# A nanobody against a helix-turn-helix regulator

The starting design was a nanobody (VHH) of 118 residues, modelled against a helix-turn-helix transcriptional regulator from Micrococcales. All structures and binding effects described here were computed, and none was measured in a laboratory.

Target sequence: MIMKLSELQSHDATIRERQEDDPEYAAEAERLALAGAVSLAVVRYRAQHNLTQTAFGRMLNWKQPQVARLERGDTVPSLDSLQRLARVGVIEVHIEQQATYVRALAAS

Starting nanobody: QVQLQESGGGLVQPGGSLRLSCIASGRTSSISVTGWFRQVPGKERTFVSGILWSSGFTYYVNSVKGRFTISRDRAKNTVYLQMNSLKPEDTAVYYCAADTGDDGNLYWGQGTQVTVSS

A model of the two together, with the target as the first chain:
């Protein structure tokens, strides 16, 4: 559960209460947190560089619907997707014993 | 299309608080992410905080973490930025932005001025 606790605390108290006692629910919350972090990193990057989804997709050899799906943040990105994003400088990917998380890279 | 309108800016003393609002209208069901950016004259617009509409996932840049809180009210199509412990370096025009999956564009509001001065 690497999605930092402070990032989850900004929201649903009811959801937080249930998450704390259910390991399978906690694992799903961690996966969705990764999806959310990637979505925000991409949107932040596109905003900083004034890119449409179509233009950004060309950097990854993706079509606009693939970018839109990634940005919805409701499914965990594949390893291939994470690698493509890291290669173009949108994120760093961190894989540790207890968590997988991403860090958005600042526009250079 | 989506239209965004910011409000809630103003003049405040250091240590004070303000709450910004960003109201979305139009095809709001297609919004996936809403974020706050800020701009100081002569500099590029920089990211402050963002929130996913589906999950409520939030992110903050380090300089505002612990002081600013982003939240959403889906029924009102509104995103808020609660800004506490304001500092002079927080002085900027604050813009909200929304990203939609339908047309692949980012939409921006016109901005609201926040000034932190003693």
């Amino acid at each position: 559960m690497i999605m930092k606790l402070s990032e989850l605390q900004s929201h649903d108290a009811t959801i937080r209460e249930r998450q704390e006692d259910d390991p399978e629910y906690a694992a799903e919350a961690e996966r969705l947190a990764l999806a959310g972090a990637v979505s925000l990193a991409v949107v932040r990057y596109r905003a900083q560089h004034n890119l449409t989804q179509t233009a950004f997709g060309r950097m990854l050899n993706w079509k606009q619907p693939q970018v839109a799906r990634l940005e919805r943040g409701d499914t965990v990105p594949s390893l291939d997707s994470l690698q493509r994003l890291a290669r173009v400088g949108v994120i760093e990917v961190h894989i540790e014993q207890q968590a997988t998380y991403v860090r958005a890279l600042a526009a250079s | 299309q989506v239209q965004l309108q910011e409000s809630g800016g103003g003049l405040v003393q250091p240590g004070g608080s303000l709450r910004l609002s960003c109201i979305a209208s139009g095809r709001t069901s297609s919004i996936s992410v809403t974020g706050w950016f800020r701009q100081v004259p002569g500099k590029e617009r920089t990211f402050v905080s963002g929130i996913l509409w589906s999950s409520g996932f939030t992110y903050y840049v380090n300089s505002v973490k612990g002081r600013f809180t982003i939240s959403r009210d889906r029924a009102k199509n509104t995103v808020y930025l609660q800004m506490n412990s304001l500092k002079p370096e927080d002085t900027a025009v604050y813009y909200c932005a929304a990203d939609t999956g339908d047309d692949g564009n980012l939409y921006w509001g016109q901005g609201t001025q926040v000034t932190v001065s003693s």

Numbering runs sequentially along each chain, without an antibody scheme. The nanobody lay along the target helix spanning A33 to A47. Its CDR2 residues L52 and F57 covered the stretch around target G36 and L40, CDR1 residue V33 met target V43, and framework residues F37, F47 and W108 rested against target R44 and A47. In CDR3, D99 formed a salt bridge with target R46.

Each variant was made from the best design so far, the incumbent, and compared with it.

## CDR2 and the CDR3 loop

S54G/F57A was predicted to bind worse. Binder S54 had hydrogen-bonded to the backbone of target R72, and F57 had covered target A33, G36, A37 and L40. Neither smaller residue held a lasting contact. The nanobody moved, separating its L52 from target S39 and its L106 from target R46.

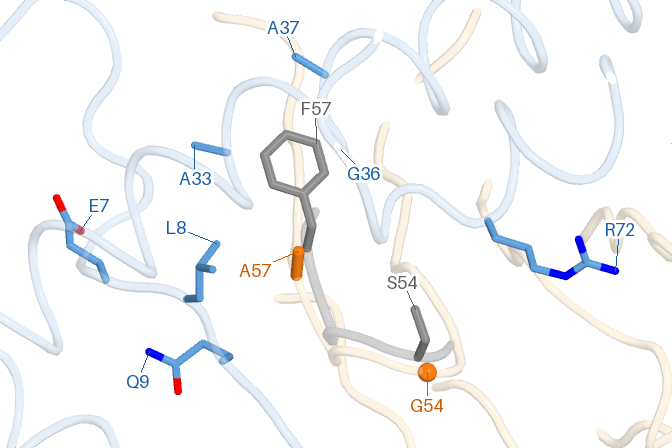
Binder S54G/F57A near target A33, G36, A37 and R72, with old side chains gray, new ones orange and target residues blue. Here and below, any dashes link polar atoms that lie close in one sampled model; the text counts only contacts that most of the models share.

G104L made essentially no predicted difference. Leucine kept the backbone hydrogen bond to target R46 but lost the one to target Q53. As the nanobody repositioned, its D103 gained hydrogen bonds to target Q53 and T54, perhaps compensating.

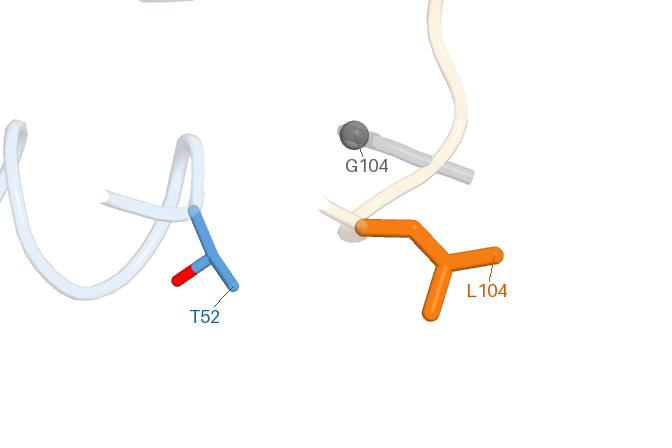
Binder G104L near target T52, with the old binder laid onto the new pose.

F57A alone was a predicted loss. Alanine only grazed target L40, and the binding orientation changed. Small residues such as target A33, G36 and A37 leave a flat patch on a helix, which a phenyl ring can probably cover in a way a methyl group cannot.

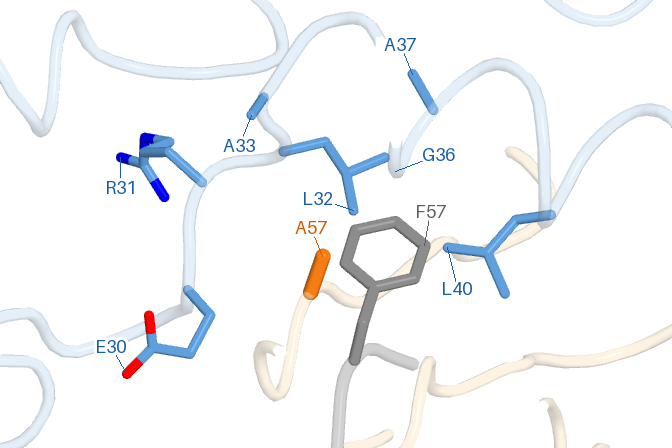
Binder F57A beside target A33, G36, A37 and L40.

G56A/N105Y was expected to help, and became the incumbent. Position 56 had no persistent target contact either way. Binder N105 had only brushed target R46 and T52, whereas tyrosine settled against T52. That added packing is a plausible cause, but neither mutation was tested alone.

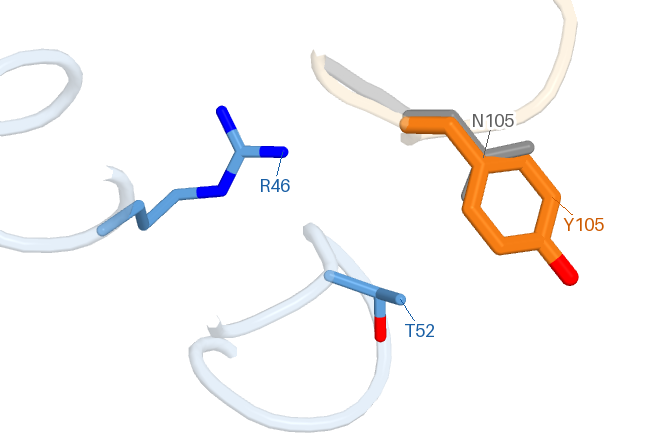
Binder N105Y with target R46 and T52.

For G104A, the predicted effect was neutral, and the incumbent stayed. Like leucine, alanine kept the backbone bond to target R46 and gave up that to Q53. Binder T100 and D103 gained hydrogen bonds to target Q53, and D103 also to T54, while binder S54 let go of target R72. The loop seemed able to trade one set of bonds for another.

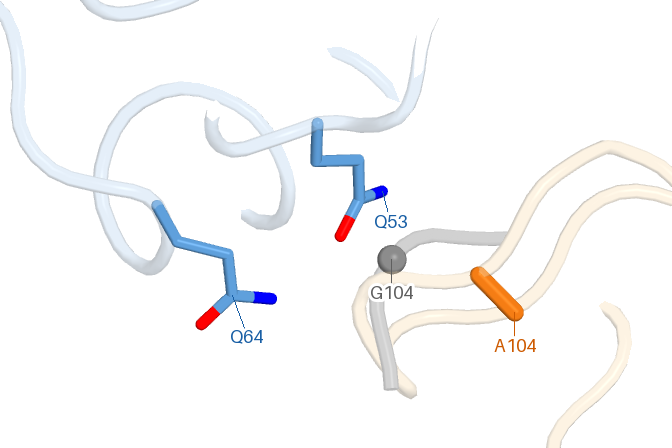
Binder G104A near target Q53 and Q64.

## Glycine positions and their surroundings

G101F brought a large predicted loss. Glycine had made a backbone hydrogen bond to target Q64. Phenylalanine lost it and only skimmed target Q53, Q64, A68 and R72, while binder V33 lost contact with target L40. A bulky ring probably fitted poorly in this largely polar neighbourhood.

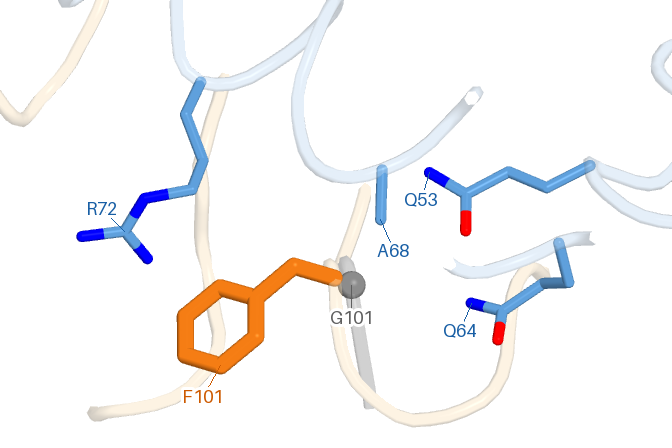
Binder G101F among target Q53, Q64, A68 and R72.

G50L was expected to be a much weaker binder. Glycine had been in faint contact with target L40, and with leucine the complex could not be modelled reliably. There may have been too little room for the side chain, though no contacts were available to confirm this.

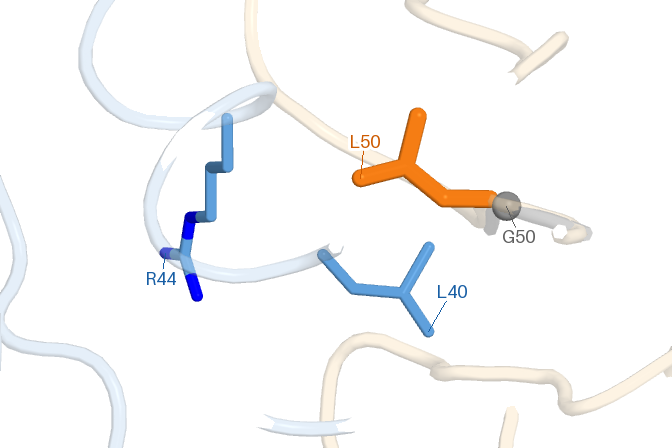
Binder G50L near target L40 and R44.

G104V/L106K was predicted to bind far worse, with no dependable binding mode. Binder G104 had bonded to target R46 and Q53, and L106 had lain against R46 and A47. Lysine could be repelled by the arginine, and branched valine could strain the loop, but their effects were not separated.

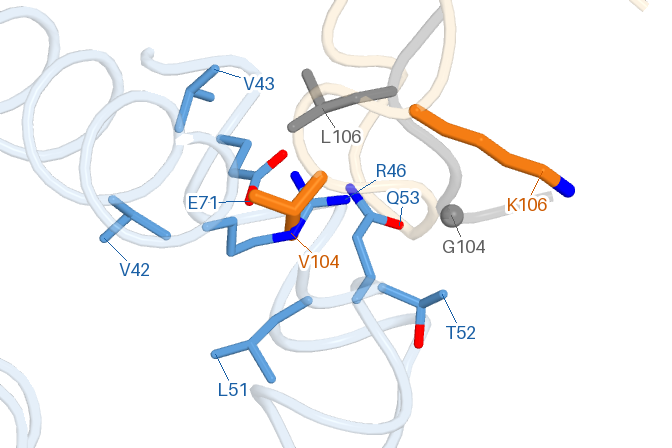
Binder G104V/L106K near target R46, T52 and Q53, with the variant laid onto the earlier design's pose.

## CDR1, CDR2 and the salt bridge

F57Q was expected to hurt badly. Glutamine still touched target A33 and G36 and hydrogen-bonded to the A33 backbone, but left A37 and L40. Although binder Y59 moved against target L40, binder L52, S54 and G101 lost their contacts with target S39, R72 and Q64, respectively. A new hydrogen bond apparently could not replace broad nonpolar cover.

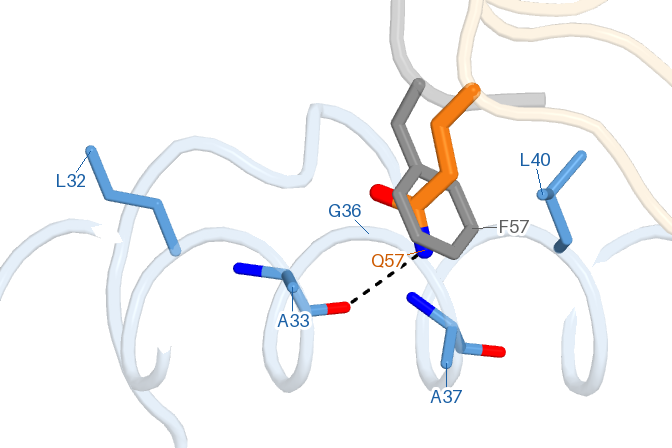
Binder F57Q beside target A33, G36, A37 and L40.

S32Q gave a predicted gain and was carried forward. Serine had scarcely reached target E71 and R72. The longer glutamine hydrogen-bonded to the backbone of target A68 and lay against R72, suggesting that polar reach suited this site.

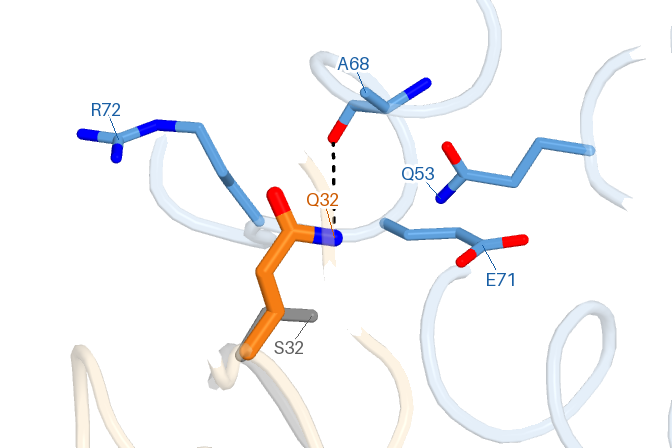
Binder S32Q with target A68, E71 and R72.

The predicted effect of F57Q/D99E was strongly negative, and the model found no trustworthy placement. Besides its salt bridge, binder D99 had touched target V43 and sat near the like charge of target E71. Glutamate keeps the charge but lengthens the side chain. Because F57Q had already been costly alone, its own effect remained unknown.

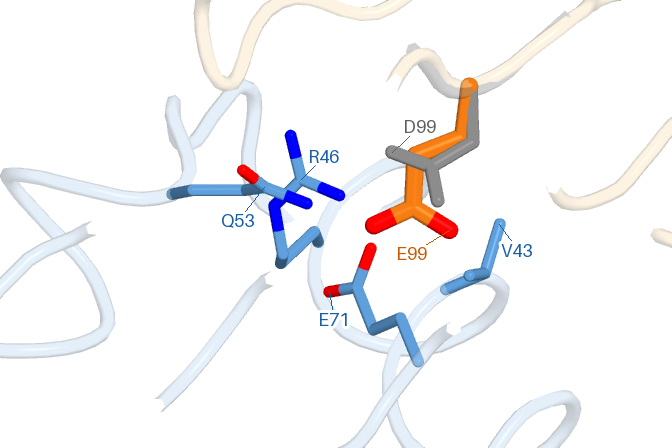
Binder D99E near target V43, R46 and E71, with the variant laid onto the earlier design's pose.

L52Y was also a large predicted loss, leaving the arrangement of the complex uncertain. Leucine had nestled among target G36, S39, L40 and G73. Tyrosine is longer, more rigid and polar at its tip, and may not have fitted that space.

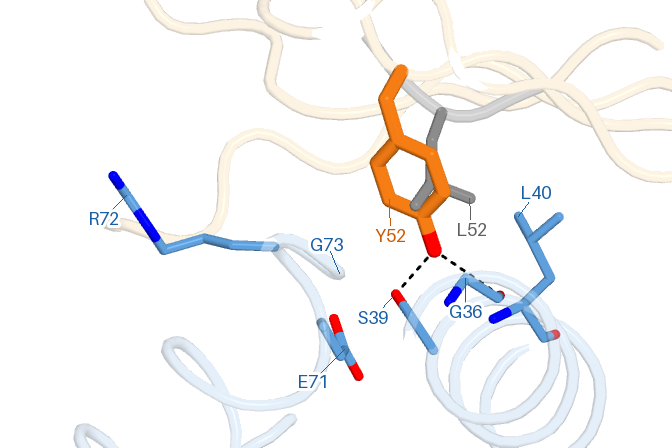
Binder L52Y among target G36, S39, L40 and G73.

D99Y was predicted to bind much worse, again without a credible complex. Tyrosine would remove any repulsion from target E71, but also the salt bridge to target R46, and it adds considerable bulk.

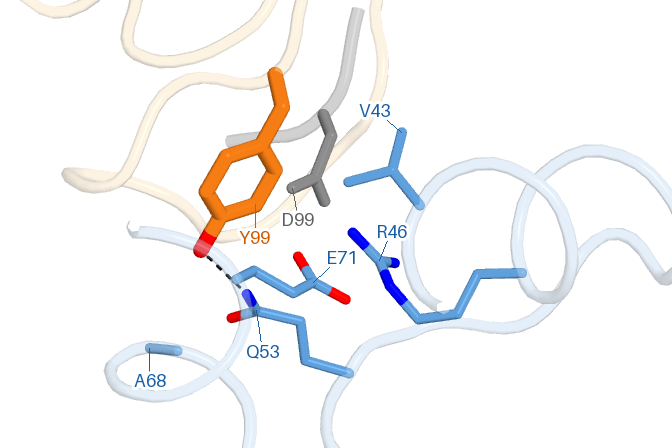
Binder D99Y near target V43, R46 and E71.

L52Y/F57I was expected to be a far weaker binder and could not be placed with confidence. It altered both residues that had covered target G36 and L40. L52Y alone had done similar predicted damage, so little could be inferred about isoleucine.

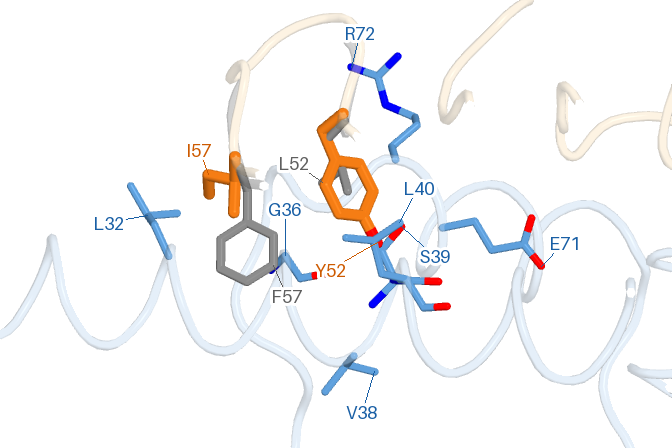
Binder L52Y/F57I near target G36, S39 and L40, with the variant laid onto the earlier design's pose.

For D99F/D102L, the predicted loss was large. Phenylalanine lay against target V43 and A47 but could form no salt bridge, and binder L106 lost contact with target R46. Position 102 only brushed target Q64 before and after. The result fitted a need for aspartate at 99, although D102L may have contributed.

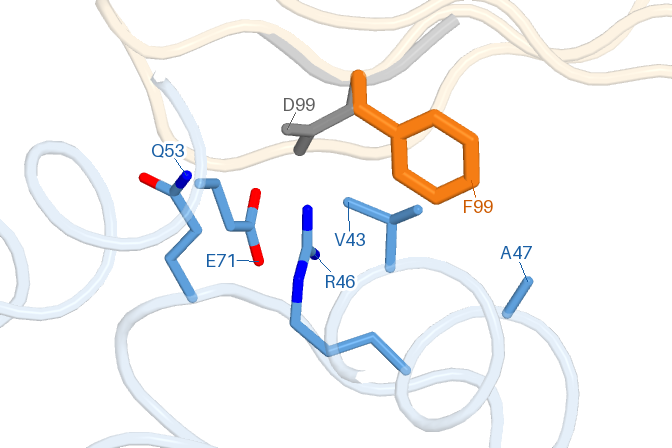
Binder D99F with target V43, R46, A47 and E71.

## Contacts with target L40, R72 and R46

Y59Q was predicted to bind better and became the incumbent. Tyrosine had made only glancing contact with target L40 and R44. Glutamine rested against L40 and hydrogen-bonded to R44, probably because its flexible chain could meet the leucine while its amide reached the arginine.

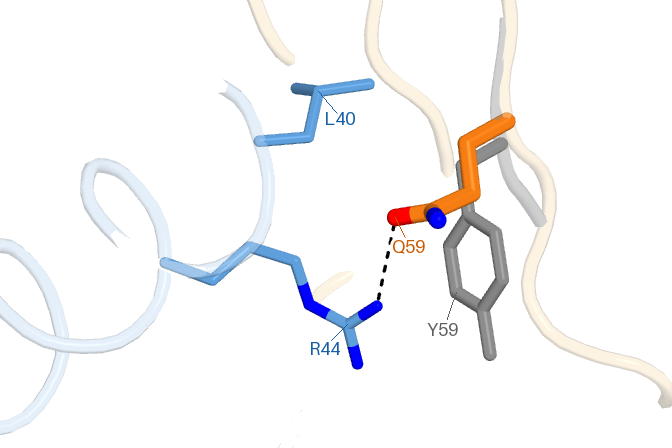
Binder Y59Q with target L40 and R44.

S54G alone left predicted binding about the same and was not adopted. The hydrogen bond to the backbone of target R72 disappeared without replacement, so it seemed dispensable here. This agreed with F57A being the main cost in S54G/F57A.

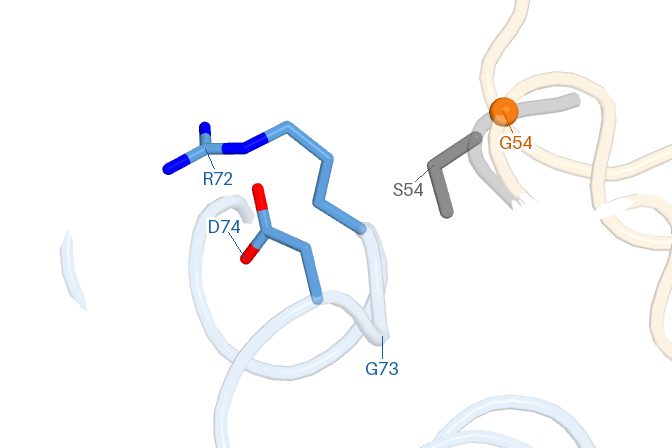
Binder S54G near target R72, G73 and D74.

F57W/L106S was expected to hurt severely. Tryptophan covered the same target residues as phenylalanine, while serine exchanged leucine's packing against target R46 and A47 for a hydrogen bond to R46. The nanobody shifted, and its D99 lost a hydrogen bond it had acquired with target Q53. Either the larger ring or the lost leucine could have been responsible.

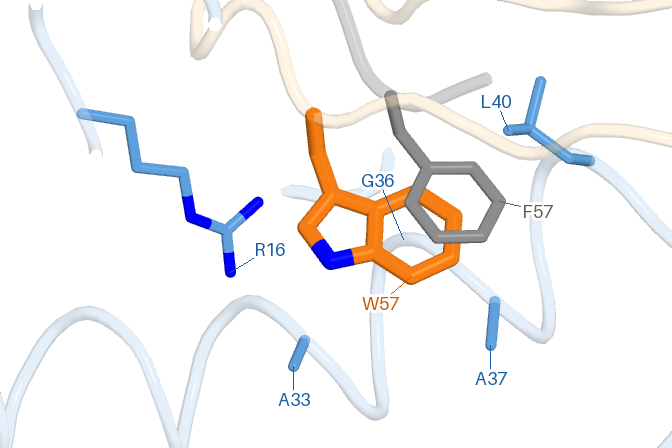
Binder F57W beside target A33, G36, A37 and L40.

## The assembled interface

The best design carried S32Q/G56A/Y59Q/N105Y. It was predicted to bind far better than the start, with a confidently modelled interface.

Final nanobody: QVQLQESGGGLVQPGGSLRLSCIASGRTSSIQVTGWFRQVPGKERTFVSGILWSSAFTQYVNSVKGRFTISRDRAKNTVYLQMNSLKPEDTAVYYCAADTGDDGYLYWGQGTQVTVSS

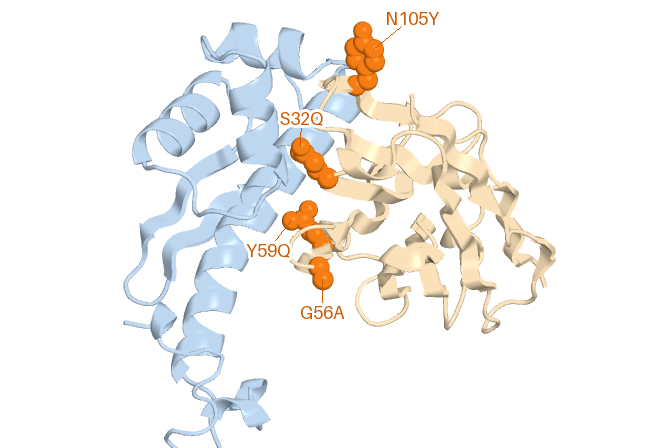
The final complex, with the target pale blue, the binder pale orange and side chains that differ from the start as orange spheres.

The predictions favored nonpolar cover of the target helix, with binder F57 over the flat A33–L40 patch and binder L52 between that helix and target G73. They favored keeping binder D99 paired with target R46 and binder L106 against R46 and A47, though L106 was never changed alone. Binder V33, F37, F47 and W108 also lined the helix but went untested.

Gains came where weak contacts grew firmer: glutamine at binder 32 reaching target A68 and R72, glutamine at 59 spanning target L40 and R44, and, alongside G56A, tyrosine at 105 against target T52. Binder position 54 tolerated glycine, and 104 tolerated alanine or leucine.

The predictions argued against bulky replacements for binder G50 and G101, tyrosine at 52, a small or polar residue at 57, and an aromatic ring in place of the charge at 99.